Designing a minibinder against a DUF7000 domain-containing protein

The target, a DUF7000 domain-containing protein: MNFDKNLLMTYKKLVQTMELEKSYQEFLRLFRFLRIELEKEIPDYRFQGNIVENGMDYSYFQFTNDTLKKKGLKIAVTFVHRNFQFEVWLSGFNRKFQCRYYELLKDTKQPFFLTEDPKRSDYILRIPLDQSMDISDGGRVLLEIKEASLRLLAYIEGVEATQSDFD

The starting binder: HRLELSPGQEAALRAYARPLFDRMFGGKPYKTPYDSWPPEERSEEDEKYPSEPMSEEERFEFLVEVARAALGAQQ

The predicted pose of the binder on its target:
């Protein structure tokens, strides 16, 4: 008696994809580590809540400090699942600040990627990290996101607009 | 490189993937950076220019593509 080889091989492969759930949980374990350790390393920042997963799109956590808050700005540590890549974003508190800062920056030269559409994107500036980075090295990832966050802060401190300028 | 599946195999993959998607992401609201902090800073522009996230169907389709790629890599 012969059996359908293609269906049996499909069953084997589907059983083996149970690792997809487990693999996603390992990613969340990494991302929780990054949030916890970054907060310890930058204790003068204010972090908001836990990680936002937004599975299969982008996961993030976000924080601000007094300087960024006065400008109506925040930083997000983001993982773009489709690209398998960490990015660090500078974002406005709302679309008003988002669009205003875009107008301030669109004709300037900066070392970061400026959004092409502040009305649709969730960032003003972004620093994509090395897409080939070994993310199993949590200490290396932590160093890179911290350094990118500090680069964005240092840059934006030179921009003269404040939150009150948009009232 | 996309794994070529018969119509029946494709249907089986999707029937497997839907409960998987629901287990991994179900009950977890989608939130943009503008939805989650700080809520008192919402502006008129946020209503006029809402974020355009991946839809649930687009996110499901991407999970299917990830699972298909994982199946292909095991051959």
């Amino acid at each position: 008696m012969n059996f359908d080889k293609n269906l049996l091989m499909t069953y084997k492969k589907l059983v083996q994809t149970m690792e997809l759930e487990k693999s996603y949980q390992e990613f969340l374990r990494l991302f929780r580590f990054l949030r916890i350790e970054l907060e310890k390393e930058i204790p003068d920042y204010r972090f908001q809540g836990n990680i936002v997963e937004n599975g299969m799109d982008y996961s993030y956590f976000q924080f601000t400090n007094d300087t960024l808050k006065k400008k109506g700005l925040k930083i997000a540590v983001t993982f773009v699942h489709r690209n398998f890549q960490f990015e660090v974003w500078l974002s406005g508190f709302n679309r008003k600040f988002q669009c205003r800062y875009y107008e301030l920056l669109k004709d300037t030269k900066q070392p970061f990627f400026l959004t092409e559409d502040p009305k649709r994107s969730d960032y003003i500036l972004r620093i994509p990290l090395d897409q080939s980075m070994d993310i199993s090295d949590g200490g290396r990832v932590l160093l890179e996101i911290k350094e990118a966050s500090l680069r964005l802060l240092a840059y934006i401190e030179g921009v003269e607009a404040t939150q009150s300028d948009f009232d | 490189h996309r794994l070529e599946l018969s119509p029946g195999q494709e249907a089986a993959l999707r029937a497997y993937a839907r409960p998987l998607f629901d287990r991994m992401f179900g009950g977890k609201p989608y939130k943009t950076p503008y939805d989650s902090w700080p809520p008192e800073e919402r502006s008129e522009e946020d209503e006029k220019y809402p974020s355009e996230p991946m839809s649930e169907e687009e996110r499901f389709e991407f999970l299917v593509e990830v699972a298909r790629a994982a199946l292909g890599a095991q051959q």

Every structure and binding outcome here comes from prediction, and none from experiment.

What happens when the binder takes L20F in its first helix, P29N in its long loop and L63M in its second helix?

Result: the design scores far below the parent sequence, the best design so far. Binder L20 rests against target E21, L63 against target L20 and M56, and P29 only grazes target N54. The variant has no reliable placement, so the cause is unclear, though reshaping both leucines may spoil the fit of the helices.

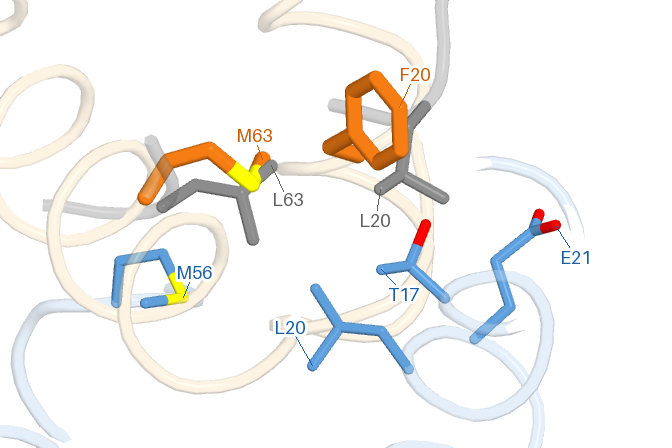
Binder L20F and L63M overlaid on the parent pose near target L20, E21 and M56, with old side chains gray, new ones orange and target residues blue. Only one of the repeated predictions is pictured each time, with dashes for its possible hydrogen bonds; the text follows the consensus of the predictions, so the two can differ.

How do the neighbouring loop changes T32S and P33L fare?

Result: this pair scores below the parent sequence. Serine keeps the backbone hydrogen bond from position 32 to target Y60. Leucine retains proline's contacts with target Y58, Y60 and D122 and also reaches A76 and W89. However, binder S36 and S51 lose hydrogen bonds to target Y60 and R95, and W37 leaves target T64, so a local gain may come at the expense of the wider loop.

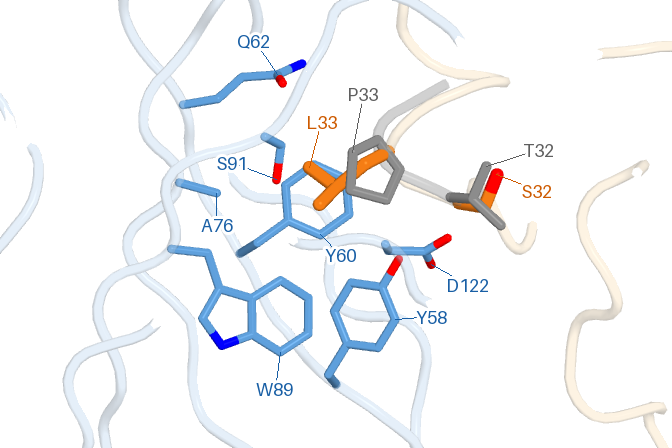
Binder T32S and P33L beside target Y58, Y60 and W89.

And if P33L comes with A67V, in the second helix?

Result: the design scores about level with the parent sequence, which stays. Leucine again reaches target A76 and W89, and valine meets target M18 where alanine only brushed T17. The same S36 and S51 hydrogen bonds disappear, and binder Y34 leaves target F93. The added nonpolar contact may roughly offset these losses.

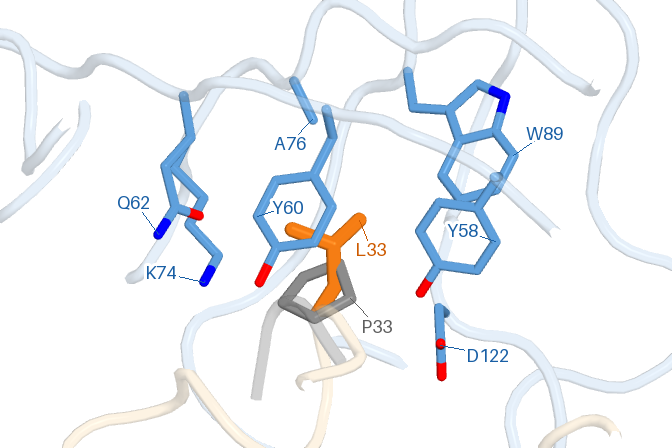
Binder P33L among target Y60, A76 and W89.

What about Y16E and M24N in the first helix, with E52Q in the loop?

Result: it scores far below the parent sequence, and no trustworthy complex emerges. In the parent, Y16 lies against target L14 and M18, M24 against target E21 and Y24, and E52 forms a salt bridge with target R120. Smaller polar side chains would cover the helical patch poorly, and glutamine lacks the charge for the bridge; any of these could matter.

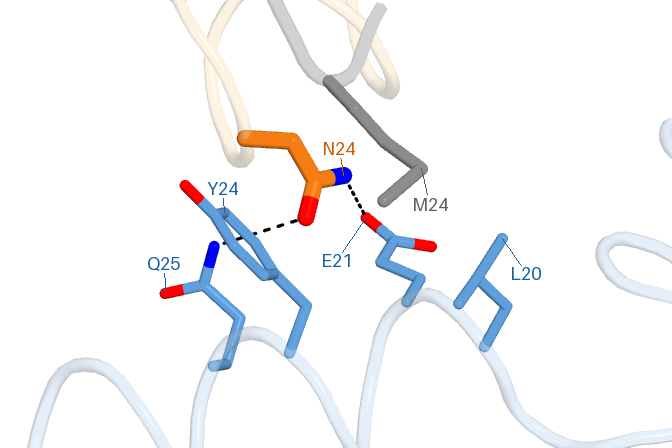
Binder M24N near target E21 and Y24.

Suppose P33L is joined by F21W in the first helix and Y34H in the loop?

Result: the combination scores above the parent sequence and replaces it, carrying all three changes forward. Tryptophan reaches target M56, whereas phenylalanine had no steady partner. Leucine extends to target A76 and W89, and binder S36 now packs against target Y60. Histidine keeps only target R95 from tyrosine's broader contacts. Better coverage of nonpolar surface is a plausible explanation, but no change can claim the credit alone.

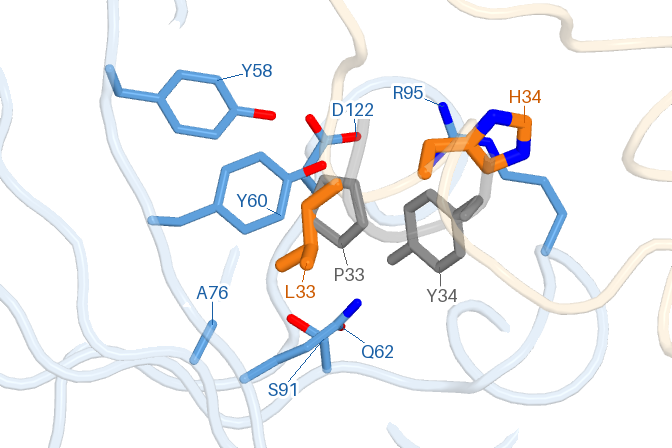
Binder P33L and Y34H near target Y60, A76 and R95.

From this new parent, what do H34D and S43T in the loop do alongside L63F in the second helix?

Result: together they score below the parent sequence. Aspartate turns histidine's contact with target R95 into a salt bridge, and phenylalanine adds target L20 to the existing M56 contact, while threonine loosens serine's contact with target N94. These contacts do not readily explain the drop. A new salt bridge need not improve a design, since pairing charges also means stripping water from them.

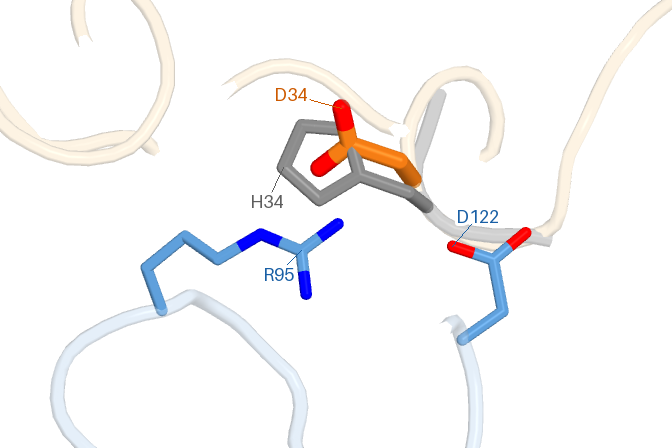
Binder H34D beside target R95 and D122.

Where does the design land with Y16I in the first helix, Y49D in the loop and Q74Y near the binder's end?

Result: far below the parent sequence, without a dependable pose. The parent's Y16 touches target L14, while Q74 only skims target K13, Q16 and T17. Y49 hydrogen-bonds to target R95 through its backbone, and both packs against and hydrogen-bonds to target K119. Aspartate suits those positive charges in principle but lacks the ring's reach and surface.

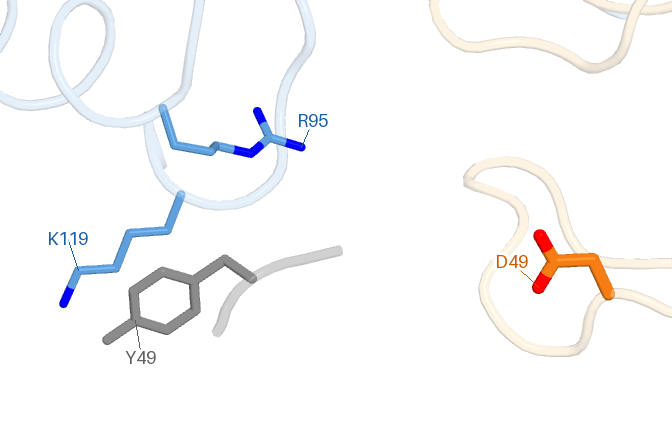
Binder Y49D overlaid on the parent pose by target R95 and K119.

What if Y16 stays, and the changes are Y49N and Q74D?

Result: this design also scores far below the parent sequence. No convincing complex is predicted. Since Q74 has so little contact, suspicion falls on losing the Y49 ring beside target K119, which would fit both replacements. Position 74 changes both times, however, so this remains an inference.

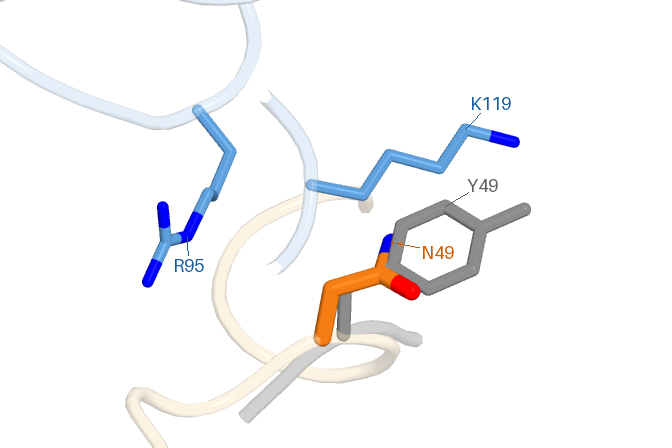
Binder Y49N near target R95 and K119.

How does the loop respond to two arginines, P29R and L33R?

Result: the score falls far below that of the parent sequence, and the binder's position becomes uncertain. P29 hardly meets target N54, but L33 nestles among target Y58, Y60, A76, W89 and D122. Despite the nearby aspartate, this largely nonpolar pocket may accommodate a long, charged side chain badly. Removing proline could also loosen the loop.

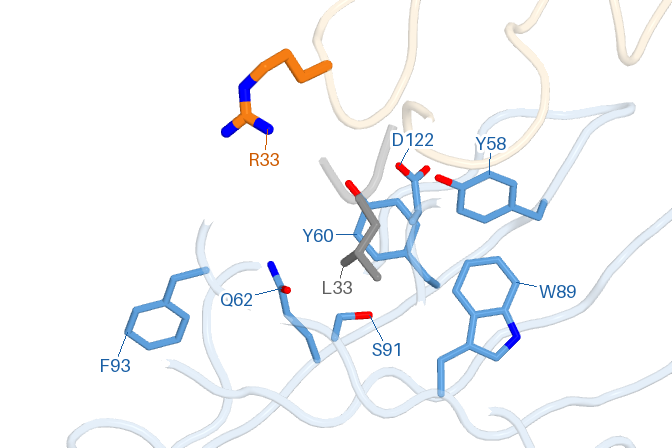
Binder L33R overlaid on the parent pose among target Y58, Y60, W89 and D122.

What follows from S36A and D46R in the loop, plus R59Q in the second helix?

Result: a score far below the parent sequence's, with no reliable docking. In the parent, S36 hydrogen-bonds to target Q62, D46 to the backbone of target R95, and R59 to the backbone of target G55. Alanine has no hydroxyl, arginine at 46 brings positive charge beside R95, and glutamine shortens the reach from 59. Their separate costs are unknown.

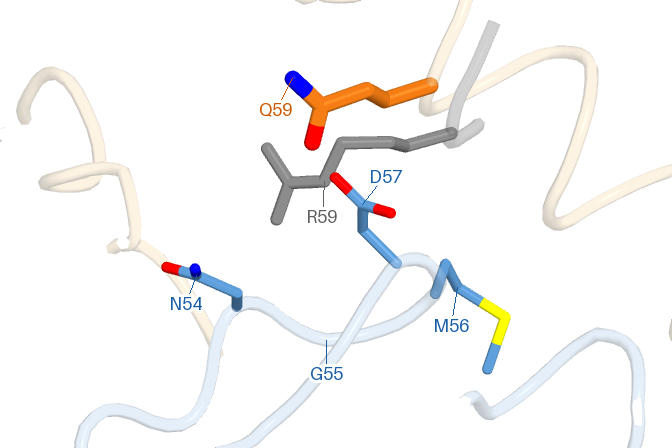
Binder R59Q overlaid on the parent pose near target G55, M56 and D57.

What of F25Y and F62V, one in each helix?

Result: the pair scores far below the parent sequence. F25 lies against target Y24, G55 and M56, and F62 against target M56, H81 and R82, so both rings meet the same methionine. The variant gives no credible pose, but an added hydroxyl may crowd one site while valine underfills the other.

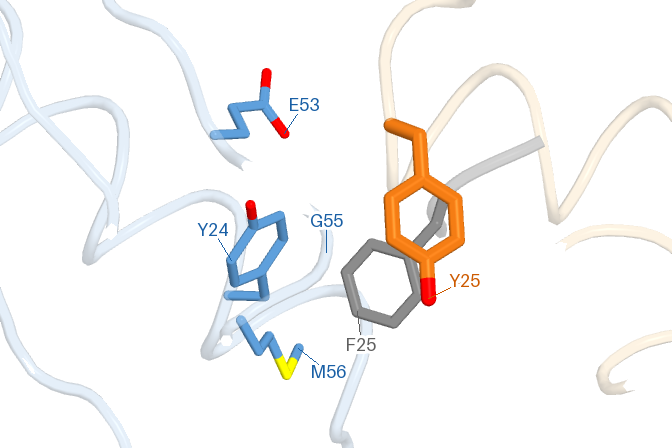
Binder F25Y beside target Y24, G55 and M56.

How about Y30D and L33N, both in the loop?

Result: this one scores far below the parent sequence and has no settled placement. The parent's Y30 packs against target N54 and D57 and hydrogen-bonds to D57, which an aspartate would tend to repel. Asparagine is about leucine's size, but its polar amide probably suits the pocket by target A76 and W89 less well.

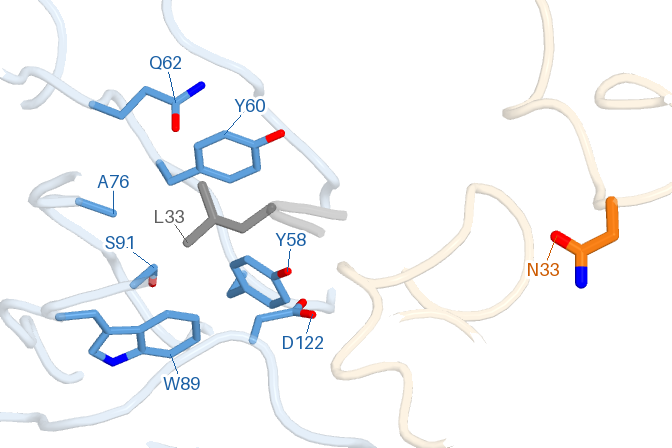
Binder L33N overlaid on the parent pose near target Y60, A76 and W89.

What happens with R23K in the first helix, L33Y in the loop and F62K in the second helix?

Result: the design scores far below the parent sequence, again lacking a trustworthy complex. Lysine could in principle preserve R23's salt bridge to target E21. Tyrosine may be too bulky for leucine's pocket, and lysine at 62 replaces a ring with a positive charge near target R82. Either is a plausible cause.

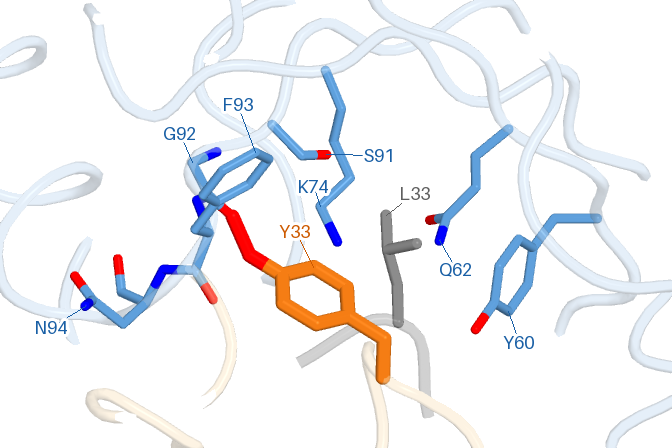
Binder L33Y near target Y60, Q62 and K74.

And the loop changes S43G and P53R?

Result: they score above the parent sequence, and both pass into the new parent. Glycine gives up serine's contact with target N94, while arginine just brushes target D57 where proline had no steady contact. Elsewhere, binder L33 trades target Y58 for Q62 and gains a backbone hydrogen bond to target D122, and P38 meets target Q48. Binder E45 leaves target K96, and E52 loses its salt bridge to target R120. The new residues' own contacts explain little; a freer backbone may let the loop settle differently.

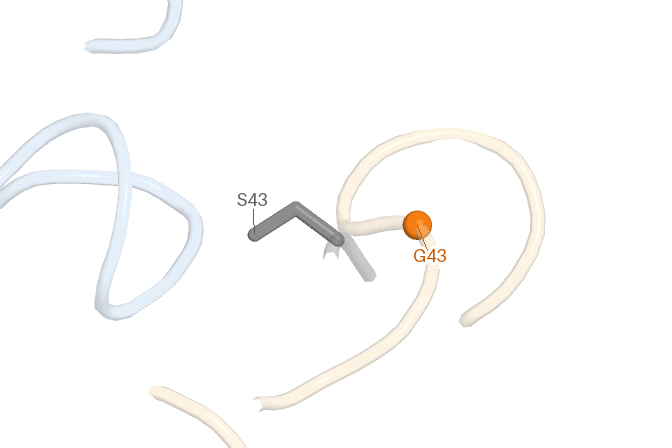
Binder S43G, with the old binder overlaid on the new pose and no target residue near enough to draw.

How does this parent take T32A, L33P and E41Y, all in the loop?

Result: the variant scores far below the parent sequence and cannot be placed with confidence. T32 bonds to target Y60 through its backbone, which alanine could still do, and proline would withdraw from target A76 and W89. E41 now forms salt bridges with target R46 and K69, which tyrosine cannot replace. Proline worked in the starting binder, so the other changes deserve suspicion too.

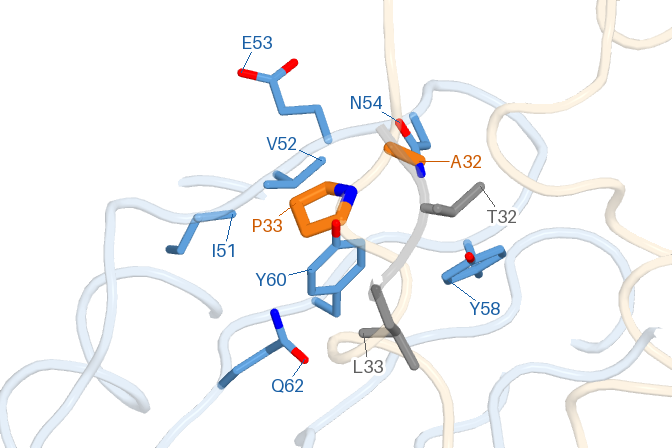
Binder T32A and L33P overlaid on the parent pose near target N54, Y58 and Y60.

What do R59K and L71H do in the second helix?

Result: they put the score far below the parent sequence's, leaving no dependable pose. R59 hydrogen-bonds to the backbone of target G55 and lies along M56 and D57; lysine keeps the charge but lacks arginine's broad hydrogen-bonding tip. L71 sits against target T10, Y11 and L14, a largely nonpolar patch that may suit histidine poorly.

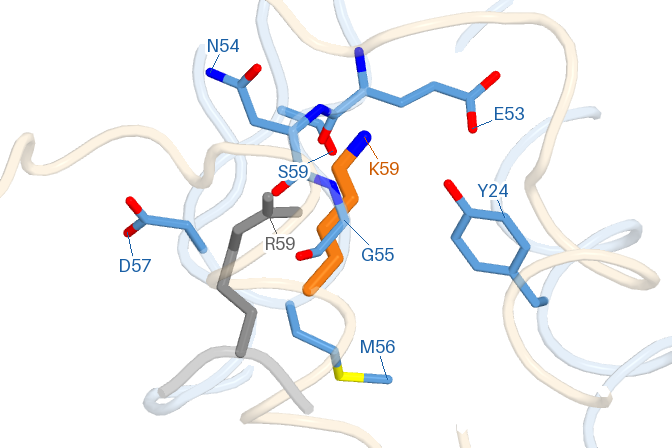
Binder R59K overlaid on the parent pose beside target G55, M56 and D57.

What if the loop takes L33P together with H34F?

Result: the design scores about the same as the parent sequence, which is retained. Proline loses target A76 and W89 but touches Y58 and keeps backbone hydrogen bonds to target Q62 and K74. Phenylalanine covers much the same surface as histidine, including target F93, R95 and Q98, without the hydrogen bond to the backbone of G92. Binder T32 gains target D122, while Y49 leaves target R95 and S36 stops packing on target Y60. Leucine at 33 is therefore dispensable, at least beside this ring.

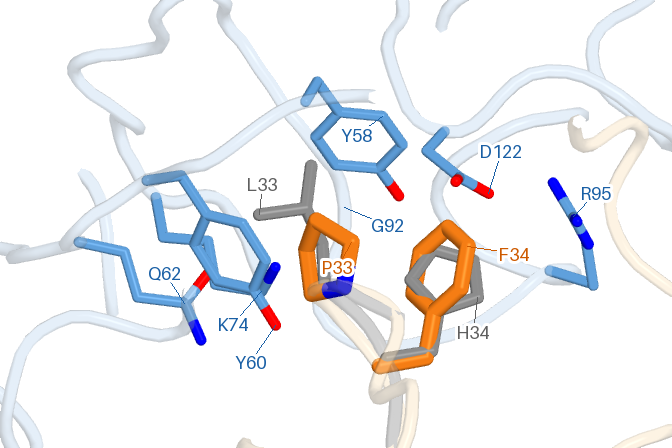
Binder L33P and H34F near target Y60, G92 and R95.

The best design overall carries F21W, P33L, Y34H, S43G and P53R. It scores far above the starting binder, and its interface is predicted with confidence.

Its sequence: HRLELSPGQEAALRAYARPLWDRMFGGKPYKTLHDSWPPEERGEEDEKYPSERMSEEERFEFLVEVARAALGAQQ

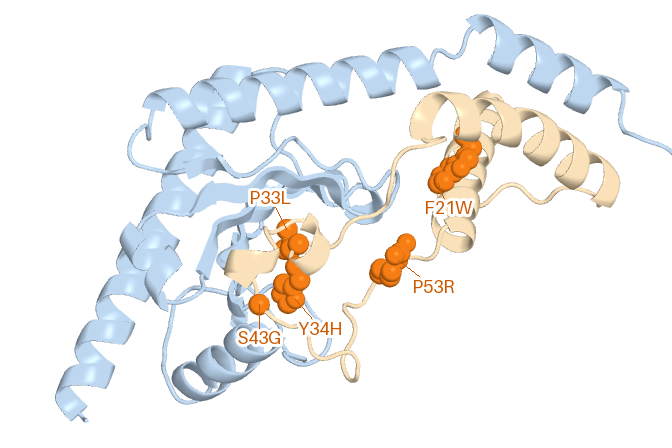
The final complex, with target pale blue, binder pale orange and side chains that differ from the start as orange spheres.

So what does this target want? The predictions favor a long binder loop that hydrogen-bonds through its backbone along target Y60, Q62 and K74, with leucine or proline at 33 and a ring at 34 beside target F93 and R95. They favor keeping binder Y30 by target D57, S36 by Q62, W37 by Q48 and T64, and Y49 by K119, with acidic E41 facing target R46 and K69. Glycine at 43 and arginine at 53 are favored as a pair.

On the helices, the predictions favor binder F25, F62 and L63 around target M56, R59 at the target's G55 backbone, and nonpolar surface at 16, 20, 24 and 71 against the target's early helices. They disfavor designs that put polar or bulky side chains at 33, swap contacting rings for small polar residues, or bring like charges together. Because the changes always come in groups, these preferences are firmer as a pattern than at any single position.